Designing a minibinder for a winged helix-turn-helix regulator

How does a small protein grip a surface that mixes grease with charge? Our site, on a winged helix-turn-helix transcriptional regulator from Zhenpiania hominis, is a mostly helical stretch where leucine and tyrosine side chains lie among acidic and basic ones. A binder has to cover the nonpolar patches without leaving nearby charges short of partners.

The target, which may be one domain of the full protein: MTIKQDIERYYNFWFTTDKIYDTWAKKQGISINELFVLFVIAENPNTCTQQRICQKLLLPKQTVNSILLKFEKEGYVKKQPSKQDRRSKILTFTEEGQRYADGILLRLYDIEGTALYNMNPEVRTALLDGFDAFLEVLRQAFEDAES

The starting minibinder, 79 residues long: SKEEKLKEIKELIEELSPLPKVLPFIYLARLFRYLGEGKESNYDHMQESLIKYIERKIPKYDEEDKEIANKVLEVLKRN

Predicted complex (target, then binder):
Amino acid sequence: MTIKQDIERYYNFWFTTDKIYDTWAKKQGISINELFVLFVIAENPNTCTQQRICQKLLLPKQTVNSILLKFEKEGYVKKQPSKQDRRSKILTFTEEGQRYADGILLRLYDIEGTALYNMNPEVRTALLDGFDAFLEVLRQAFEDAES
Amino acid sequence: SKEEKLKEIKELIEELSPLPKVLPFIYLARLFRYLGEGKESNYDHMQESLIKYIERKIPKYDEEDKEIANKVLEVLKRN
Repeated sequence: MTIKQDIERYYNFWFTTDKIYDTWAKKQGISINELFVLFVIAENPNTCTQQRICQKLLLPKQTVNSILLKFEKEGYVKKQPSKQDRRSKILTFTEEGQRYADGILLRLYDIEGTALYNMNPEVRTALLDGFDAFLEVLRQAFEDAES
Repeated sequence: SKEEKLKEIKELIEELSPLPKVLPFIYLARLFRYLGEGKESNYDHMQESLIKYIERKIPKYDEEDKEIANKVLEVLKRN
């Protein structure tokens, strides 16, 4: 009974978190997936590929491609040949795209940083350590179930 | 030089309280990157954005952080 209640709290945390980010992204005029694509490109300067985005976000190739085409049409993103794999294209921001992404992402970072800092420091540390510990046992539990 | 300017700003930002320094360090990292990549327009925009950010936040800072933040603004606005 207690473990079942903990699982329900865990699911509610994820669904509520998704709703918080989705609501905020809409106020910025973009979808949550678009927000996360901007994040991945910004965090992988000069090394970001469509494959990298799909892998990091666990999104279908067609979904990511549609977002990148939109950003290219808006003049935010361009593709350049990869020096290491000529079949891969490196995604970079244009000058305007960098300003657009910086504006959105820096506001997001300020919000997230403020939220984390305002938590009691001991509770914040326990939360983040708890995520690390849970991911380890969760991964193991899924692996064990496959046998 | 711009590099010396950014190094001066880095030292000032390190003296800020933990929360006030979070975003300025992110802005600073981008300024160094754009400087090193020769992206002058992105550098100028980011510098202006940092100025506006600090100006917006100063009223909420304590007196020690306000003094440091004003010094950061002075360095940022230096031609």

Every structure and binding verdict here comes from computation, not experiment. The binder meets the target with its second and third helices. In each round, a script mutates the reference, meaning the best design so far, and the variant is compared with it.

Round 1. What does Y27W+H45R do to the starting design? Prediction: the variant binds more weakly. Binder Y27, on helix 2, rests against target L106, and binder H45, on helix 3, lies against target R99. Tryptophan needs more room, and arginine would bring positive charge toward another arginine. Either could be costly, but the variant has no reliable pose in which to check.

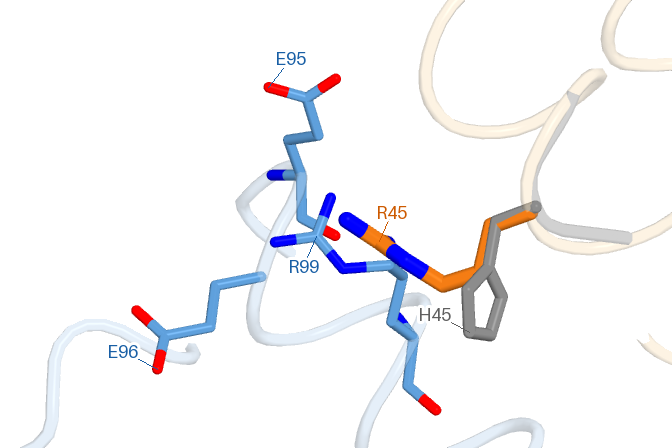
H45R overlaid on the earlier pose near target E95, E96 and R99, with the old side chain gray, the new one orange and target residues blue. The close-ups each come from a single predicted structure, whose polar contacts are dashed; the description keeps to bonds found in a majority of the models.

Round 2. How does L23K+Y53F fare? Prediction: it is expected to reduce affinity. Binder L23, on helix 2, touches target L106 and D110, while binder Y53, on helix 3, only grazes D110. Lysine might pair with the aspartate, but it would also put charge beside a leucine, and phenylalanine lacks tyrosine's hydrogen-bonding hydroxyl. The variant's placement is uncertain, so these remain possibilities.

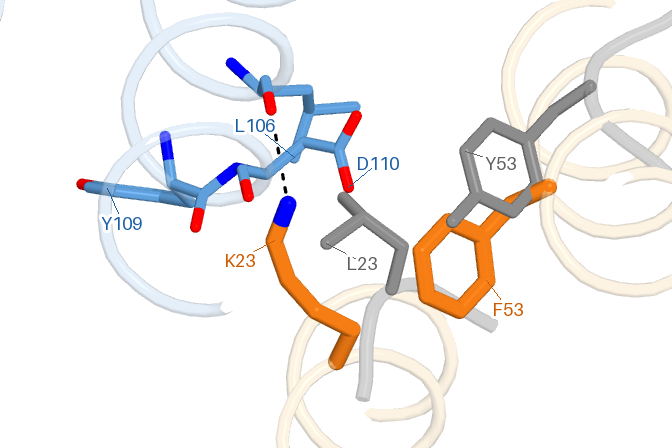
L23K+Y53F with target L106, Y109 and D110.

Round 3. What happens with M46I+Y53D? Prediction: this is expected to be a weaker binder. On helix 3, binder M46 reaches target D102 and L106; isoleucine is shorter and branched. Aspartate at binder position 53 would set a negative charge near target D110. Repulsion is plausible, though no dependable complex emerges and the mutations cannot be separated.

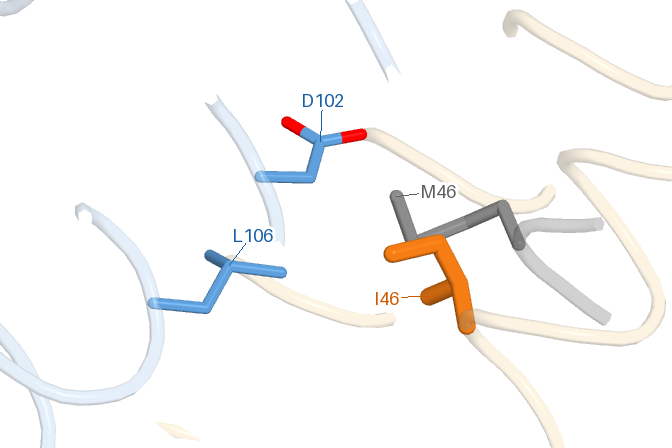
M46I beside target D102 and L106.

Round 4. Where does Y27T+S41T leave the design? Prediction: binding is weaker, and the pose is in doubt. Threonine is much smaller than binder Y27 and may leave target L106 less well covered. Binder S41, on helix 3, only brushes target E95 and R99; threonine keeps its hydroxyl but adds a methyl group that needs space.

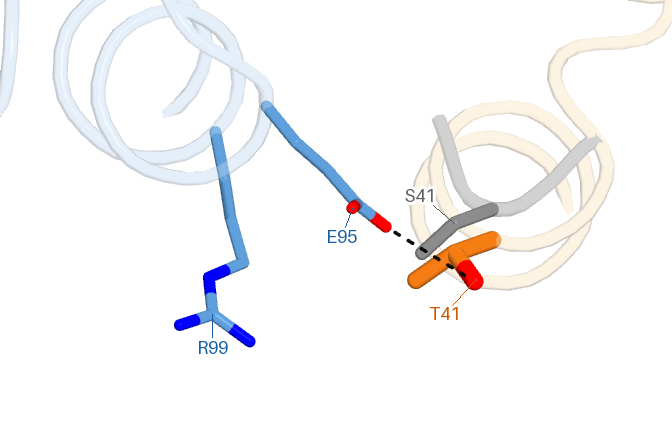
S41T near target E95 and R99.

Round 5. What comes of L19V+Y27W? Prediction: the pair is expected to reduce affinity. Binder L19, on helix 2, leans on target Y117, which the shorter valine may struggle to reach. Tryptophan again replaces the binder tyrosine facing target L106. Both variants carrying Y27W lack a convincing pose, which casts suspicion on it without isolating it.

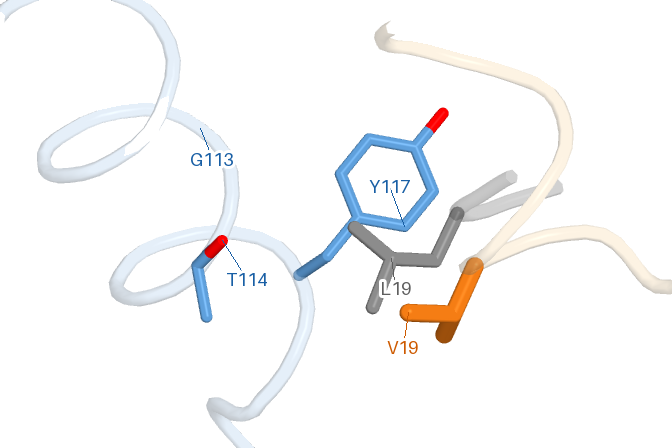
L19V with target G113, T114 and Y117.

Round 6. What is the effect of R30A+Y34N? Prediction: the design binds more weakly. On helix 2, binder R30 forms a salt bridge with target D102, and binder Y34 hydrogen-bonds to target Q98 and D102. Alanine cannot make the bridge, and asparagine has far less reach than tyrosine. Losing that network is a reasonable inference, although the new pose is unresolved.

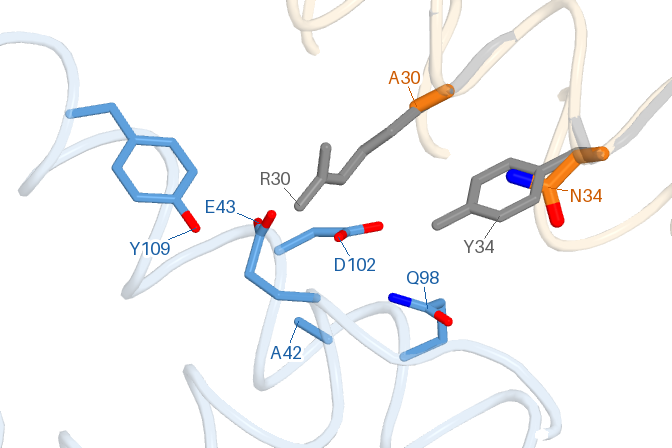
R30A+Y34N overlaid on the earlier pose, with target A42, E43, Q98, D102 and Y109.

Round 7. How does P18W+I26W compare? Prediction: a weaker binder is expected. Binder P18 sits against target Y117, and binder I26 against target L106 and Y109, both from helix 2. Tryptophans offer plenty of nonpolar surface, but only help if they fit. These may crowd the interface, though the model gives no trustworthy arrangement to inspect.

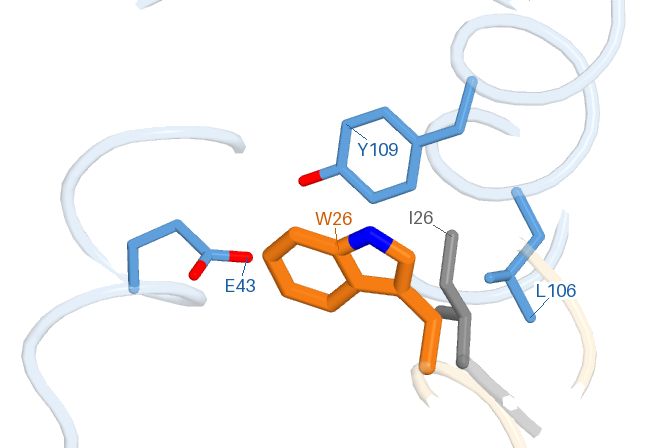
I26W with target E43, L106 and Y109.

Round 8. What does L19W+N42K bring? Prediction: it is expected to reduce affinity. Tryptophan adds bulk where binder L19 meets target Y117. On helix 3, binder N42 nestles against target E95 and Q98 and hydrogen-bonds to the E95 backbone. Lysine might favor the glutamate's charge, yet be too long to reproduce that backbone bond. The binding geometry stays uncertain.

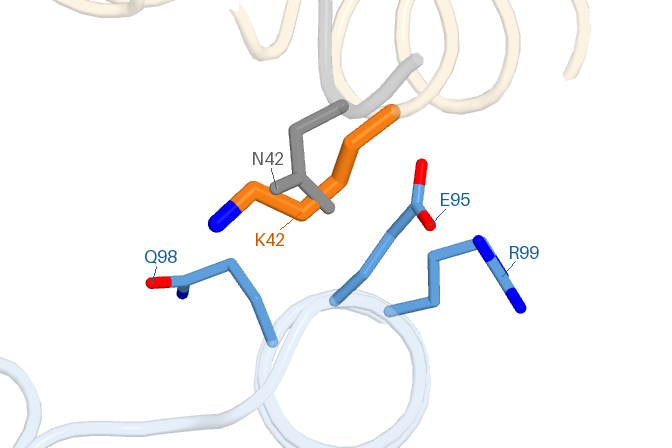
N42K overlaid on the earlier pose, with target E95, Q98 and R99.

Round 9. How does the design respond to S41T+H45Y? Prediction: it binds more weakly. Both binder positions lie on helix 3 near target R99, S41 loosely and H45 in direct contact. Threonine and tyrosine each add bulk there, but without a credible pose the contacts cannot explain the loss. The starting design is still the reference.

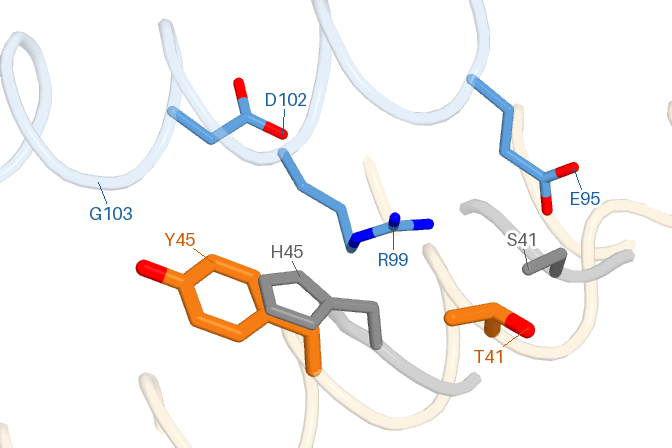
S41T+H45Y with target E95, R99, D102 and G103.

Round 10. What follows from R33Q+Y34D? Prediction: the variant is expected to be a weaker binder, with no settled pose. Binder R33, on helix 2, only skims target A42, P45 and Q98. Aspartate at binder position 34 removes the tyrosine that hydrogen-bonds to target Q98 and D102, and brings like charge toward D102. As in round 6, a short side chain may be unable to do the tyrosine's job.

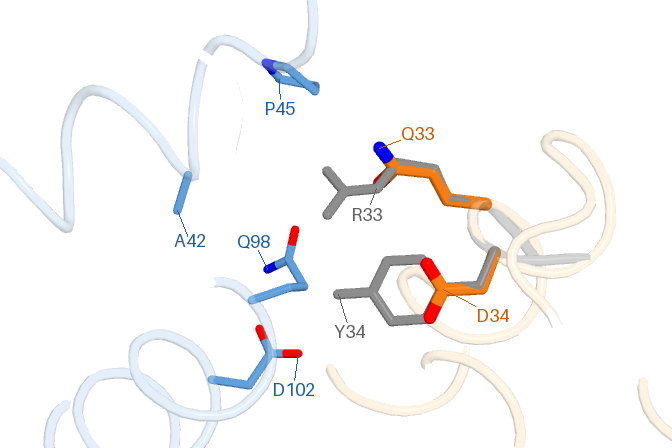
R33Q+Y34D overlaid on the earlier pose, with target A42, P45, Q98 and D102.

Round 11. What does L23M+H45Y+R56K do? Prediction: it is expected to enhance affinity, and all three mutations enter the reference. Binder M23 keeps leucine's contacts with target L106 and D110 and also reaches Y109, perhaps thanks to its longer, flexible chain. Binder Y45 lies against target R99 as histidine did, and binder Y53 now settles against target D110. Position 56, on binder helix 3, has no lasting contact before or after. Credit cannot be divided, but H45Y, part of a weaker variant in round 9, can evidently be accommodated.

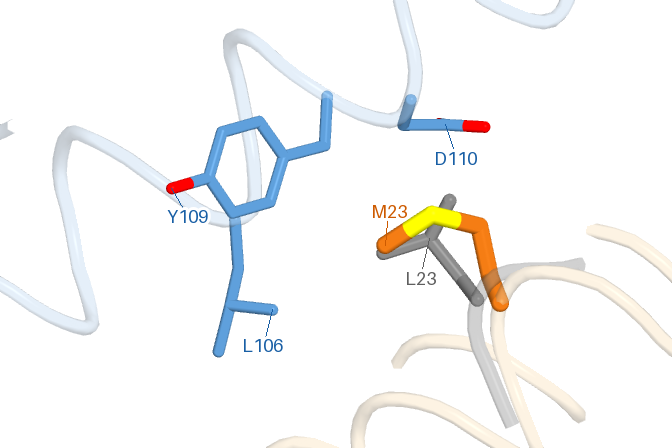
L23M with target L106, Y109 and D110.

Round 12. How does S41R+Y45R fare against this reference? Prediction: it binds more weakly. Binder S41 now hydrogen-bonds to target R99; arginine trades that bond for a salt bridge with target E95. Binder R45 still touches R99, but places like charges close together. That repulsion or the lost hydrogen bond may outweigh both the new bridge and a contact gained between binder P18 and target Y117.

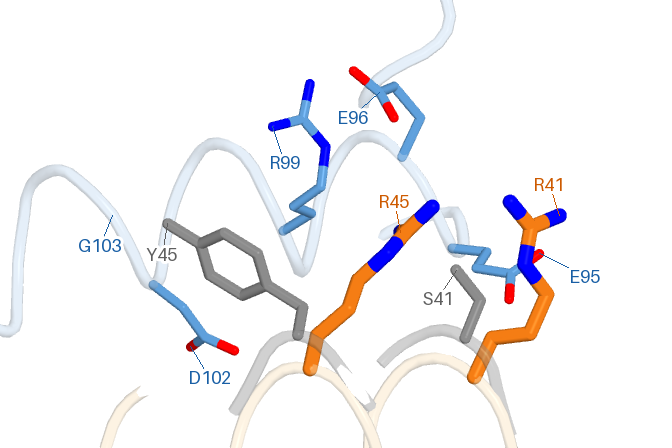
S41R+Y45R with target E95, E96, R99, D102 and G103.

Round 13. What happens with P24F+M46I? Prediction: this design binds more tightly and becomes the reference. Binder position 24, on helix 2, has no consistent target contact as either residue. Binder I46 keeps target D102 but loses L106. Elsewhere, binder M23 also loses L106, while binder L19 gains target G113. These contacts do not readily explain the gain; replacing proline may let the helix sit differently. M46I appears here without Y53D, adding suspicion to that aspartate in round 3.

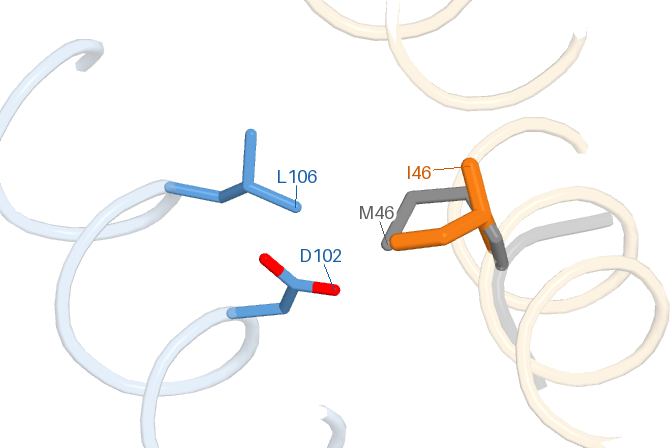
M46I with target D102 and L106.

Round 14. What is the outcome of V22Y+I26Q? Prediction: it is expected to be a much stronger binder, and both mutations are carried forward. On helix 2, binder V22 has no regular contact with the target, whereas Y22 reaches target Y109. Binder Q26 maintains the contact that isoleucine made with the same tyrosine. The added aromatic contact is an appealing explanation, but glutamine could contribute too.

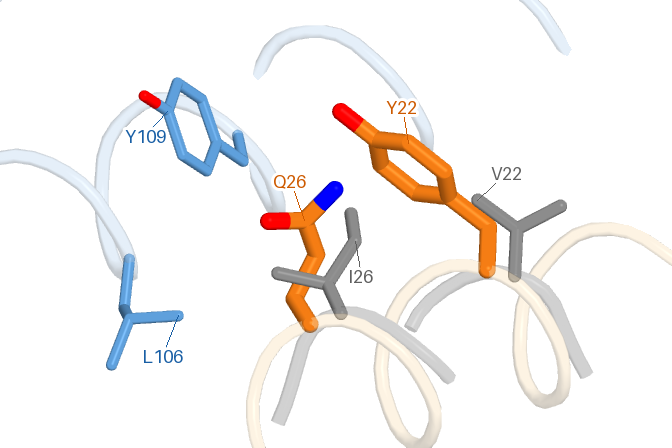
V22Y+I26Q with target L106 and Y109.

Round 15. How does P18A+R33Q+K57R compare? Prediction: it binds far more weakly, and its pose is unreliable. Binder P18 touches target Y117, and binder R33 just grazes target P45 and Q98. Binder K57, on helix 3, makes a salt bridge with target D110. Alanine trims the first contact, glutamine removes a charge, and arginine keeps a charge but changes its shape. Which matters most is unknown, and the reference stands.

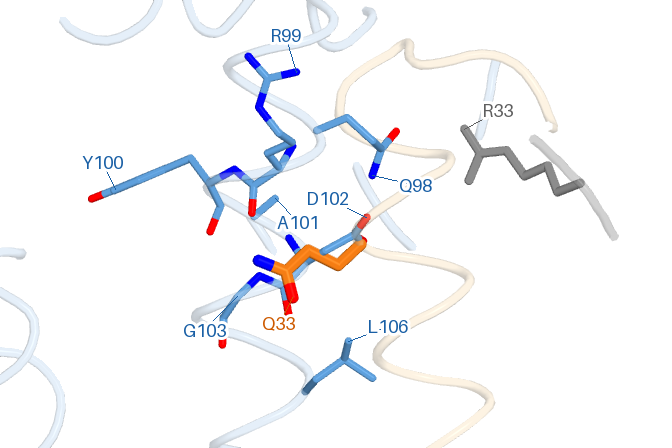
R33Q overlaid on the earlier pose, with target Q98, R99, Y100, A101, D102, G103 and L106.

Round 16. What does Q26D+R30H do? Prediction: it is expected to reduce affinity sharply. Binder Q26 lies against target Y109, but the shorter aspartate only brushes Y109 and L106. Binder R30 forms a salt bridge with target D102 and rests on L106; histidine, shorter and mostly neutral, scarcely reaches either. Binder S41 gains contact with target E95, apparently too little to compensate.

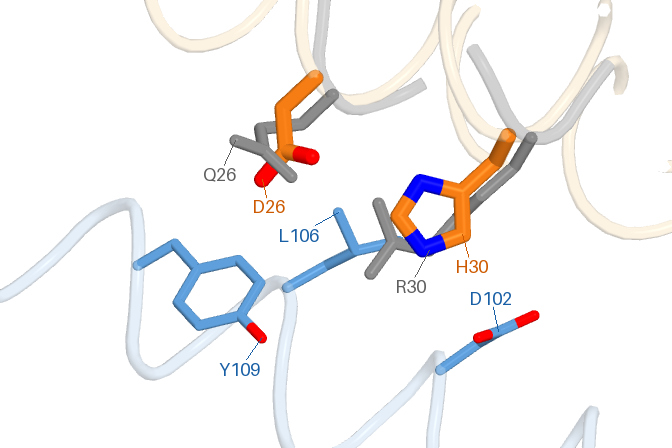
Q26D+R30H with target D102, L106 and Y109.

The best design overall comes from round 14 and carries V22Y+L23M+P24F+I26Q+H45Y+M46I+R56K. It is predicted to bind much more tightly than the start, with a confidently modelled interface.

Its sequence: SKEEKLKEIKELIEELSPLPKYMFFQYLARLFRYLGEGKESNYDYIQESLIKYIEKKIPKYDEEDKEIANKVLEVLKRN

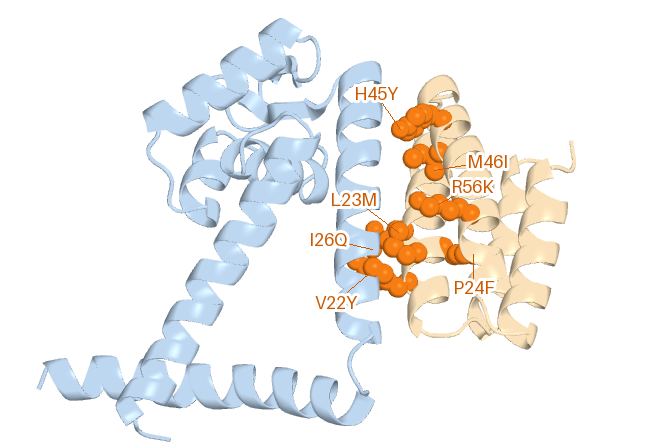
The final complex, with the target pale blue, the binder pale orange and side chains that differ from the start as orange spheres.

So what does this target want? The predictions favor a run of uncharged side chains along binder helix 2: P18 against target Y117, L19 against G113 and T114, and Y27 against L106. Around target Y109, they favor an aromatic ring at binder position 22, flexible methionine at 23 and a neutral side chain with glutamine's reach at 26.

The target's aspartates are best served in these models by long, positive or hydrogen-bonding partners. Binder R30 and Y34 engage target D102, with I46 alongside, while binder Y53 and K57 engage target D110. At the far end, binder N42 bonds to the backbone of target E95, and neutral binder S41 and Y45 meet target R99.

The predictions argue against arginine at binder position 45, aspartate at 26, 34 or 53, shortening R30 or Y34, and tryptophan at the helix 2 contacts tried. Since every mutation arrives with at least one other, these preferences are inferences from combinations.